The starting design was a 93-residue minibinder that lay with its second and third helices against a bacterial PilZ domain-containing protein, covering one target helix and the neighbouring loops. All structures and binding effects described here were computed with a model rather than measured.

Target sequence: MKKEKNSERRKAPRVLVKVNVQLWEDYKLEKKAKGYIKDICLEGMCVVTNIRFSLGTDLIFCLNLPEDLKINIYGKIIWEREDEEVFLYGVNFTELDFREKPKLYRFILVTILMNEKK

Starting design: DEEKLEKIREMIKVLRELLEFIKKNVRKEGLNPKQYFRRISARFVDLVIAINNEIEKAEGADEEEIAKLKAELKKLIEEFLEFEKEYLEELKQ

Backbone model:
């Protein structure tokens, strides 16, 4: 488990996952990248992708969860790390619709129930 | 590390208390029960994540105790999910 970029907010506990994600422009339906998330909590996630984004970029993250469940989350890139051929981005959630919250809660809880570790 | 295991036990105790608090009190909030439930459920989920991480940090110690703590956490998660299903069904009526 790696924790190098979790300072004060990085001390927040995360659940290790591997979920496909699509990244879209905040204001238009222009897909900017594909990737996956490697960890998540209620306030943020770490996204792995091969496309460069600037710190502070606002994006829409479409998470493809198991059982064909999809969640759209608005988020802002707050840190980055380049690792070989990919970028790791720390994303702070900026808007999560109240109807999407139960899906996220359930996903996190079920992930822990299944005890999937990386 | 016995200190790590004791911390986890205390966190699980708090999680159990929170679950019982939720079960006892969500029907007493009359204004917006669904919104209230979602808000207090976030507290439950946050604590579950924290406990899961503390268990992961303690991996490699007493394997039998770690397995017991994992089982206790999973039982609490299952109880919460069952309660959520029942309560949300109740609210539809």
């Amino acid at each position: 488990m790696k924790k190098e970029k979790n300072s004060e907010r990085r001390k927040a506990p995360r659940v290790l996952v591997k979920v496909n994600v699509q990244l879209w422009e905040d204001y238009k339906l222009e897909k900017k990248a594909k990737g996956y998330i490697k960890d998540i909590c209620l306030e943020g996630m770490c996204v792995v992708t091969n496309i460069r984004f600037s710190l502070g970029t606002d994006l829409i993250f479409c998470l493809n969860l198991p059982e064909d469940l999809k969640i759209n989350i608005y988020g802002k890139i707050i840190w980055e790390r380049e690792d070989e051929e990919v970028f790791l981005y720390g994303v702070n959630f900026t808007e999560l619709d109240f109807r999407e919250k139960p899906k996220l809660y359930r996903f996190i809880l079920v992930t822990i129930l299944m005890n999937e570790k990386k | 590390d016995e200190e790590k295991l004791e911390k986890i036990r205390e966190m699980i105790k708090v999680l159990r208390e929170l679950l019982e608090f939720i079960k006892k009190n969500v029907r007493k909030e009359g204004l917006n029960p669904k919104q209230y439930f979602r808000r207090i459920s976030a507290r439950f989920v946050d604590l579950v994540i924290a406990i899961n991480n503390e268990i992961e940090k303690a991996e490699g110690a007493d394997e039998e105790e770690i397995a017991k703590l994992k089982a206790e956490l999973k039982k609490l998660i299952e109880e919460f999910l069952e309660f959520e299903k029942e309560y949300l069904e109740e609210l539809k009526q």

On the binder's second helix, Val45 and Val48 rested on the target's Leu109, while Ile49 and Asn53 reached the loop around target Pro13 and Arg14. The third helix met target Leu109, Ile112 and Leu113. Each edit was made on the running best and compared with it.

The binder was first altered by Asn52→Ser, in the second helix, and its predicted grip on the target loosened. Serine lay against target Ile112 just as asparagine had, and binder Arg38 picked up target Phe98. These contacts did not explain the decline, and the edit was dropped.

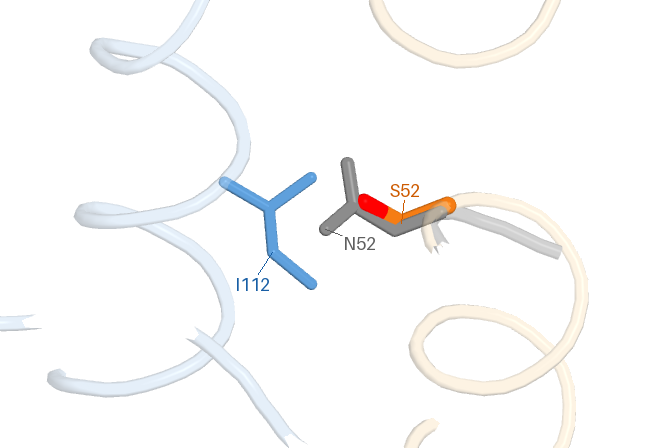
Asn52→Ser beside target Ile112, with the old side chain in gray, the new one in orange and target residues in blue. Dashes in these pictures mark polar contacts in a single prediction; the description keeps to bonds found in a majority of the models.

The Phe80→Tyr variant was predicted to bind better and became the running best. Both rings, on the third helix, rested on target Leu109. Elsewhere, binder Phe37 gained target Pro102 and Tyr105, binder Asp46 gained target Leu42, and binder Arg38 lost Pro102. The added hydroxyl showed no hydrogen bond to the target, so the benefit may have come from a small resettling of the interface.

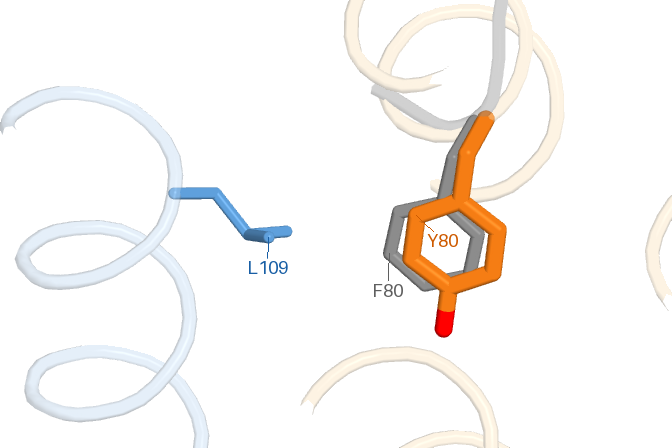
Phe80→Tyr with target Leu109.

The next edit was Ala42→Gly, in the second helix, and the modelled hold was neither tighter nor looser. Alanine's methyl group had sat against target Tyr105, whereas glycine only grazed that ring and target Leu42. The methyl apparently contributed little. Alanine stayed.

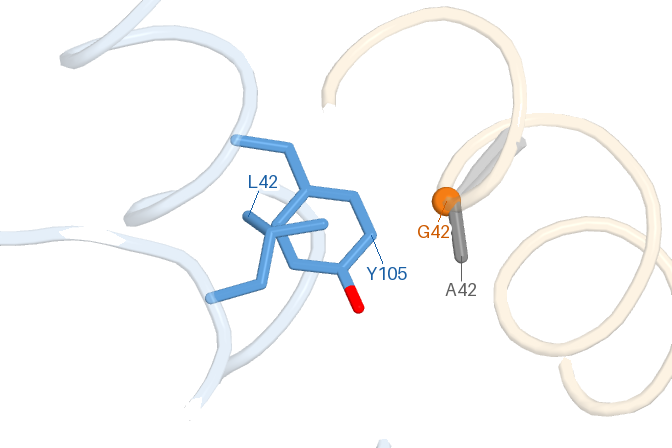
Ala42→Gly with target Leu42 and Tyr105.

Ile49→Lys, also in the second helix, seemed to diminish predicted affinity sharply and was discarded. Isoleucine had nestled among target Pro13, Arg14, Val15, Cys41, Leu42 and Ile108. With lysine, the binder could not be placed reliably. Burying a charge in this largely nonpolar pocket was probably too costly.

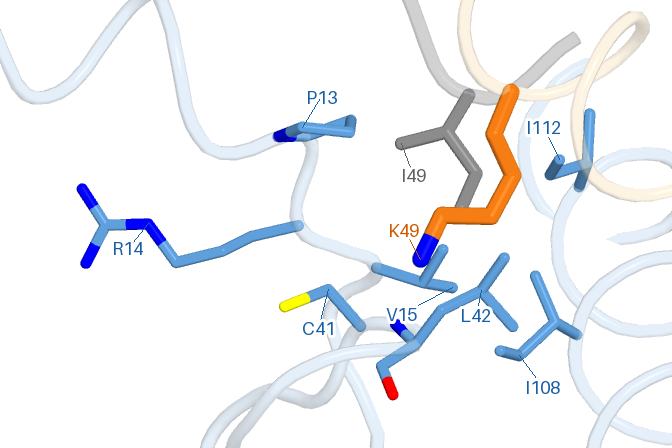
Ile49→Lys with target Pro13, Arg14, Val15, Cys41, Leu42, Ile108 and Ile112.

The binder was then altered by Glu78→Met, in the third helix, which tightened its computed grip. Both side chains lay on target Leu113, but methionine offered a flexible, nonpolar surface where glutamate had carried a charge, plausibly a better match for leucine. Met78 joined Tyr80 in the running best.

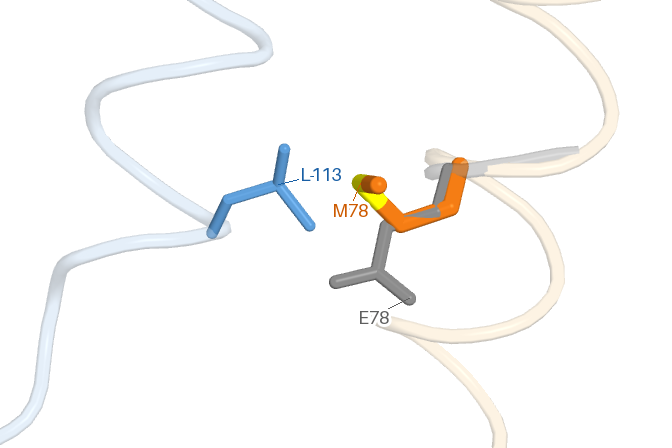
Glu78→Met with target Leu113.

The Val48→Ile variant was expected to bind far worse, and valine was kept. From the second helix, valine had touched both target Leu109 and Ile112, while isoleucine reached only Leu109. Both are nonpolar and branched, so the likely problem was shape: one extra carbon may have been too much where the helices met closely.

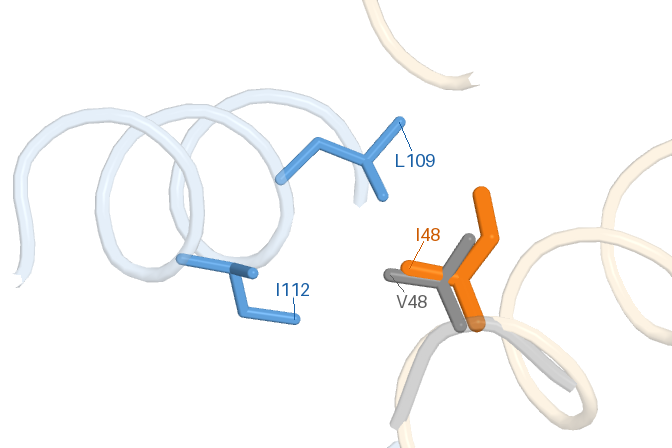
Val48→Ile with target Leu109 and Ile112.

With Leu81→Asn, in the third helix, the predicted hold became much looser. Leucine had rested on target Leu109. The variant settled in a different pose, with asparagine against target Lys28 and hydrogen-bonded to its backbone. A polar amide presumably could not stand in for leucine at the original site, and the edit was set aside.

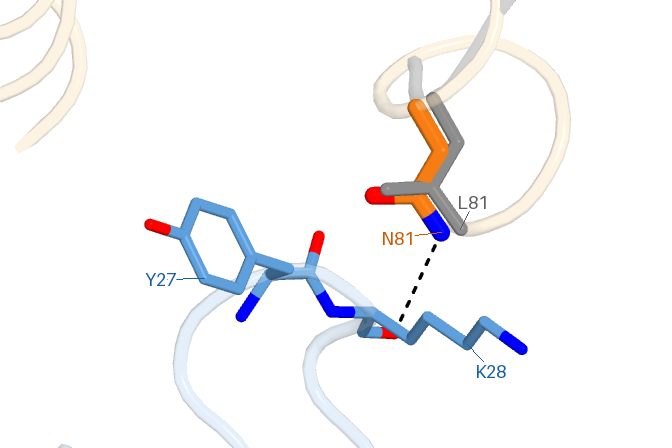
Leu81→Asn with target Tyr27 and Lys28, the old binder superimposed on the new pose.

Ile49→Val seemed to diminish affinity in the model and was not retained. Valine kept target Pro13, Arg14 and Val15 but fell short of Cys41, Leu42 and Ile108. Binder Val48 also lost target Ile112, and binder Asp46 no longer sat near the like charge of target Glu43. Together with the lysine result, this suggested a pocket that needed a nonpolar side chain long enough to fill it.

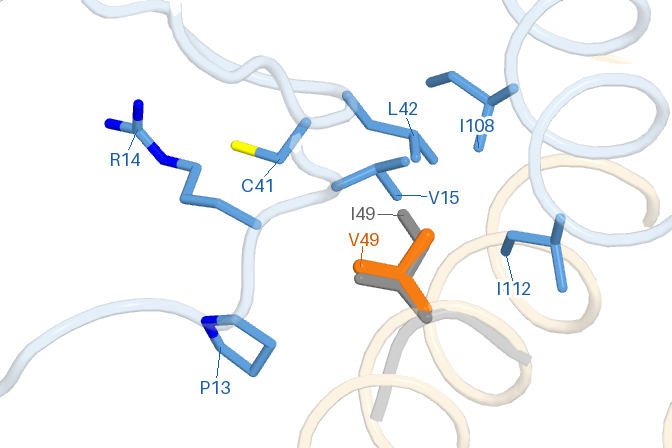
Ile49→Val with target Pro13, Arg14, Val15, Cys41, Leu42, Ile108 and Ile112.

The binder was altered by Leu81→Glu, and its predicted grip loosened greatly. Where leucine had lain against target Leu109, glutamate left the complex without a dependable pose. As with asparagine, a polar group seemed ill suited to this greasy stretch of the target helix. Leucine remained.

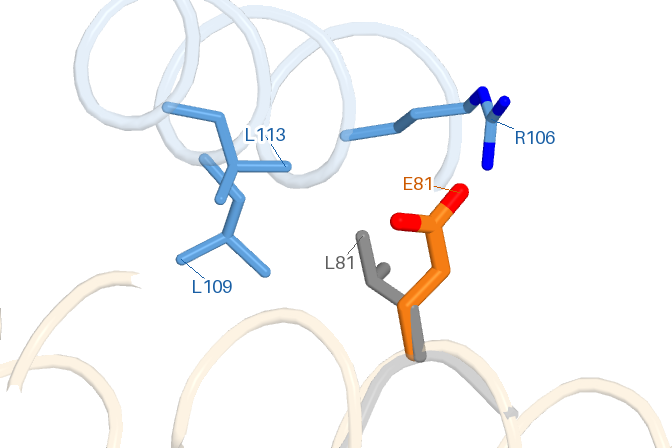
Leu81→Glu with target Arg106, Leu109 and Leu113, the variant superimposed on the earlier design's pose.

The Arg38→Tyr variant bound better in the prediction and was carried forward. In the running best, this second-helix arginine had made no lasting contact with the target. Tyrosine lay against target Phe98, Pro102 and Tyr105, a cluster of rings that probably suited an aromatic partner. Binder Glu84 also formed a salt bridge with target Arg106, although binder Phe37 gave up Pro102 and Tyr105, and binder Val48 gave up target Ile112.

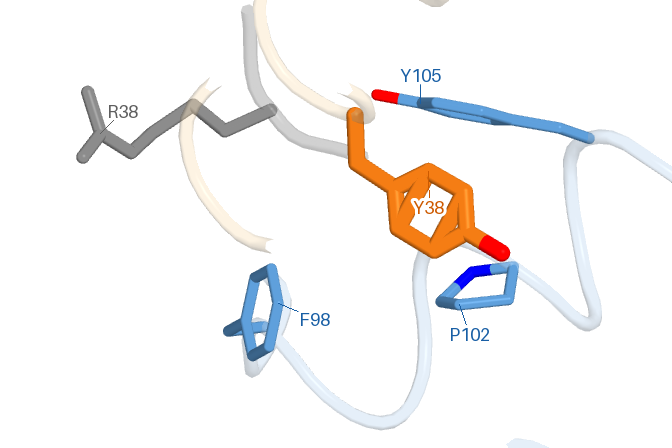
Arg38→Tyr with target Phe98, Pro102 and Tyr105, the old binder superimposed on the new pose.

After Glu59→Ser, in a binder loop, the computed hold was about the same. Neither side chain engaged the target consistently, which probably explained the indifference. A hydrogen bond appeared between binder Tyr38 and target Arg106 without evident benefit, and the running best was unchanged.

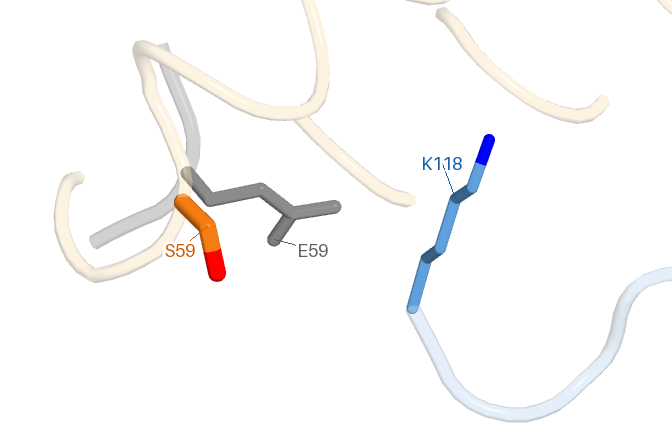
Glu59→Ser with target Lys118.

Phe37→Gln, in the second helix, seemed to diminish predicted affinity severely, so phenylalanine stayed. It had no stable target contact by this stage, whereas glutamine touched target Pro102. However, binder Tyr38 lost Pro102 and the salt bridge to target Arg106 disappeared. Binder Ile49 traded target Cys41 for Leu42, and binder Leu81 settled onto target Leu109. The phenylalanine may have acted indirectly, bracing the binder's helices or positioning Tyr38.

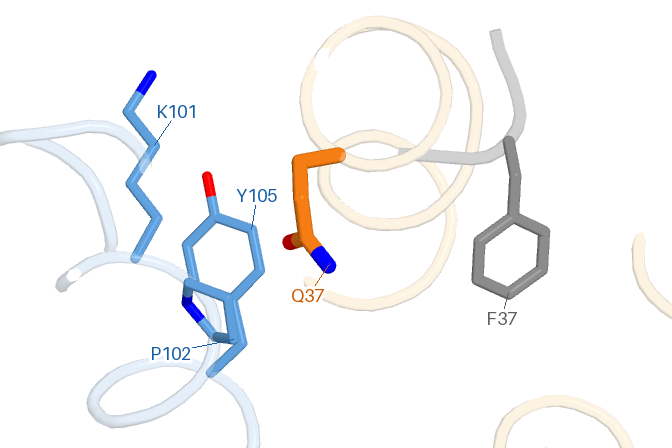
Phe37→Gln with target Lys101, Pro102 and Tyr105, the old binder superimposed on the new pose.

The binder was altered by Glu59→Trp, which left its modelled grip about as it was. Glutamate had stayed clear of the target, and even the large indole ring only brushed target Lys117. This loop position appeared too peripheral for size or charge to matter, and the edit was not adopted.

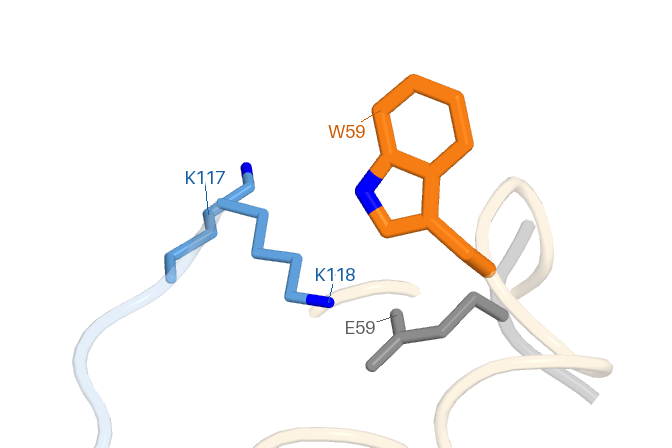
Glu59→Trp with target Lys117 and Lys118.

The Asn53→Asp variant was predicted to bind about equally. From the second helix, asparagine had touched target Pro13 and hydrogen-bonded to the backbone of target Arg14. Aspartate kept the proline contact but lost the bond. Either that bond was worth little, or a negative charge near the arginine made up for it. Asparagine was retained.

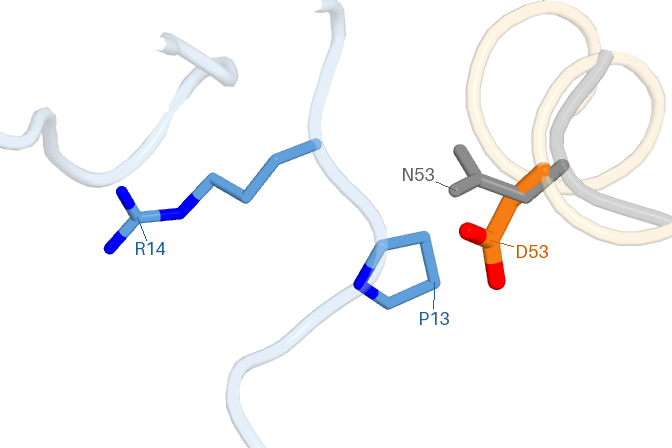
Asn53→Asp with target Pro13 and Arg14.

With Leu81→Phe, the expected hold was neither tighter nor looser, and leucine was kept. In the running best, leucine only skimmed target Arg106, Leu109, Val110 and Leu113, while phenylalanine pressed on the first three. Binder Tyr38 added a hydrogen bond involving the backbone to target Tyr105, and binder Val48 regained target Ile112. Given the asparagine and glutamate results, nonpolar character seemed to matter more here than extra contact.

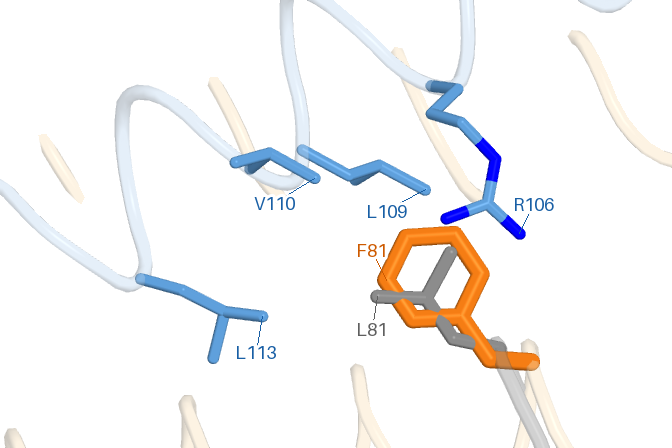
Leu81→Phe with target Arg106, Leu109, Val110 and Leu113.

Asn52→Ala seemed to leave predicted affinity intact and was not taken up. Alanine rested on target Ile112 as asparagine had, and binder Val48 touched that residue too. The amide thus appeared dispensable, though the contacts did not reveal why alanine was tolerated when serine, in an earlier design, was not.

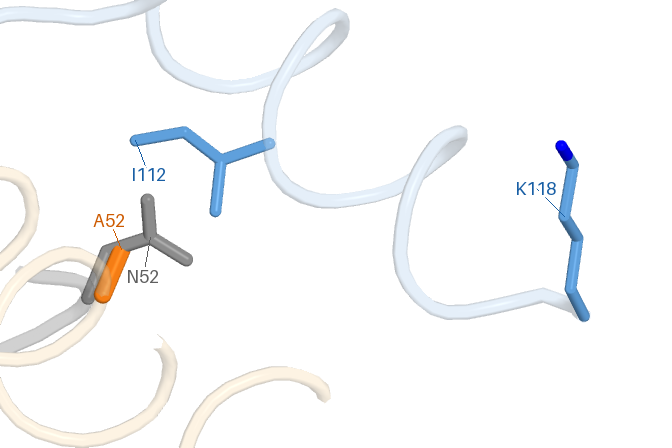
Asn52→Ala with target Ile112 and Lys118.

The best design overall carried Arg38→Tyr, Glu78→Met and Phe80→Tyr. It was predicted to bind far better than the starting design, with a confidently modelled interface.

Final design: DEEKLEKIREMIKVLRELLEFIKKNVRKEGLNPKQYFYRISARFVDLVIAINNEIEKAEGADEEEIAKLKAELKKLIMEYLEFEKEYLEELKQ

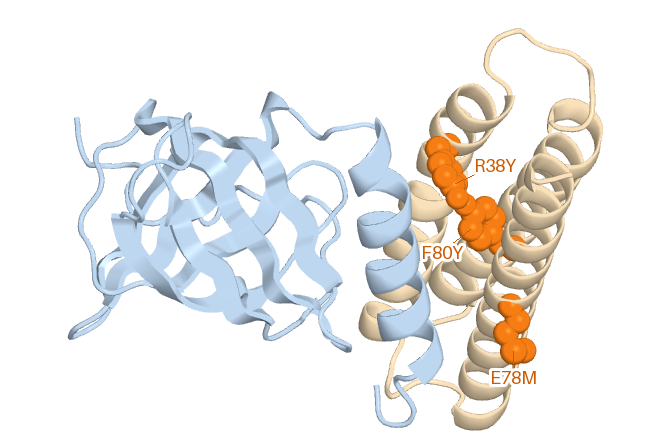
The whole final complex, with the target in pale blue, the binder in pale orange and the side chains that differ from the start as orange spheres.

For this target, the predictions favored a well-fitted nonpolar face along the helix running from Phe98 to Leu113. They preferred tyrosine at binder position 38 against target Phe98, Pro102 and Tyr105, methionine at 78 against target Leu113, and tyrosine at 80 against target Leu109. Leu109 was also covered by binder Val45, Val48 and Ile77, while binder Ile49 filled the pocket by target Val15, Cys41 and Ile108. Position 81 accepted leucine or phenylalanine, and Phe37 was worth keeping even without steady target contact.

The predictions argued against lysine or the shorter valine at binder position 49, the bulkier isoleucine at 48, polar or charged side chains at 81, glutamine at 37 and serine at 52. There was more freedom at the margins, where glycine at 42, alanine at 52, aspartate at 53 and serine or tryptophan at 59 each made little difference to modelled binding.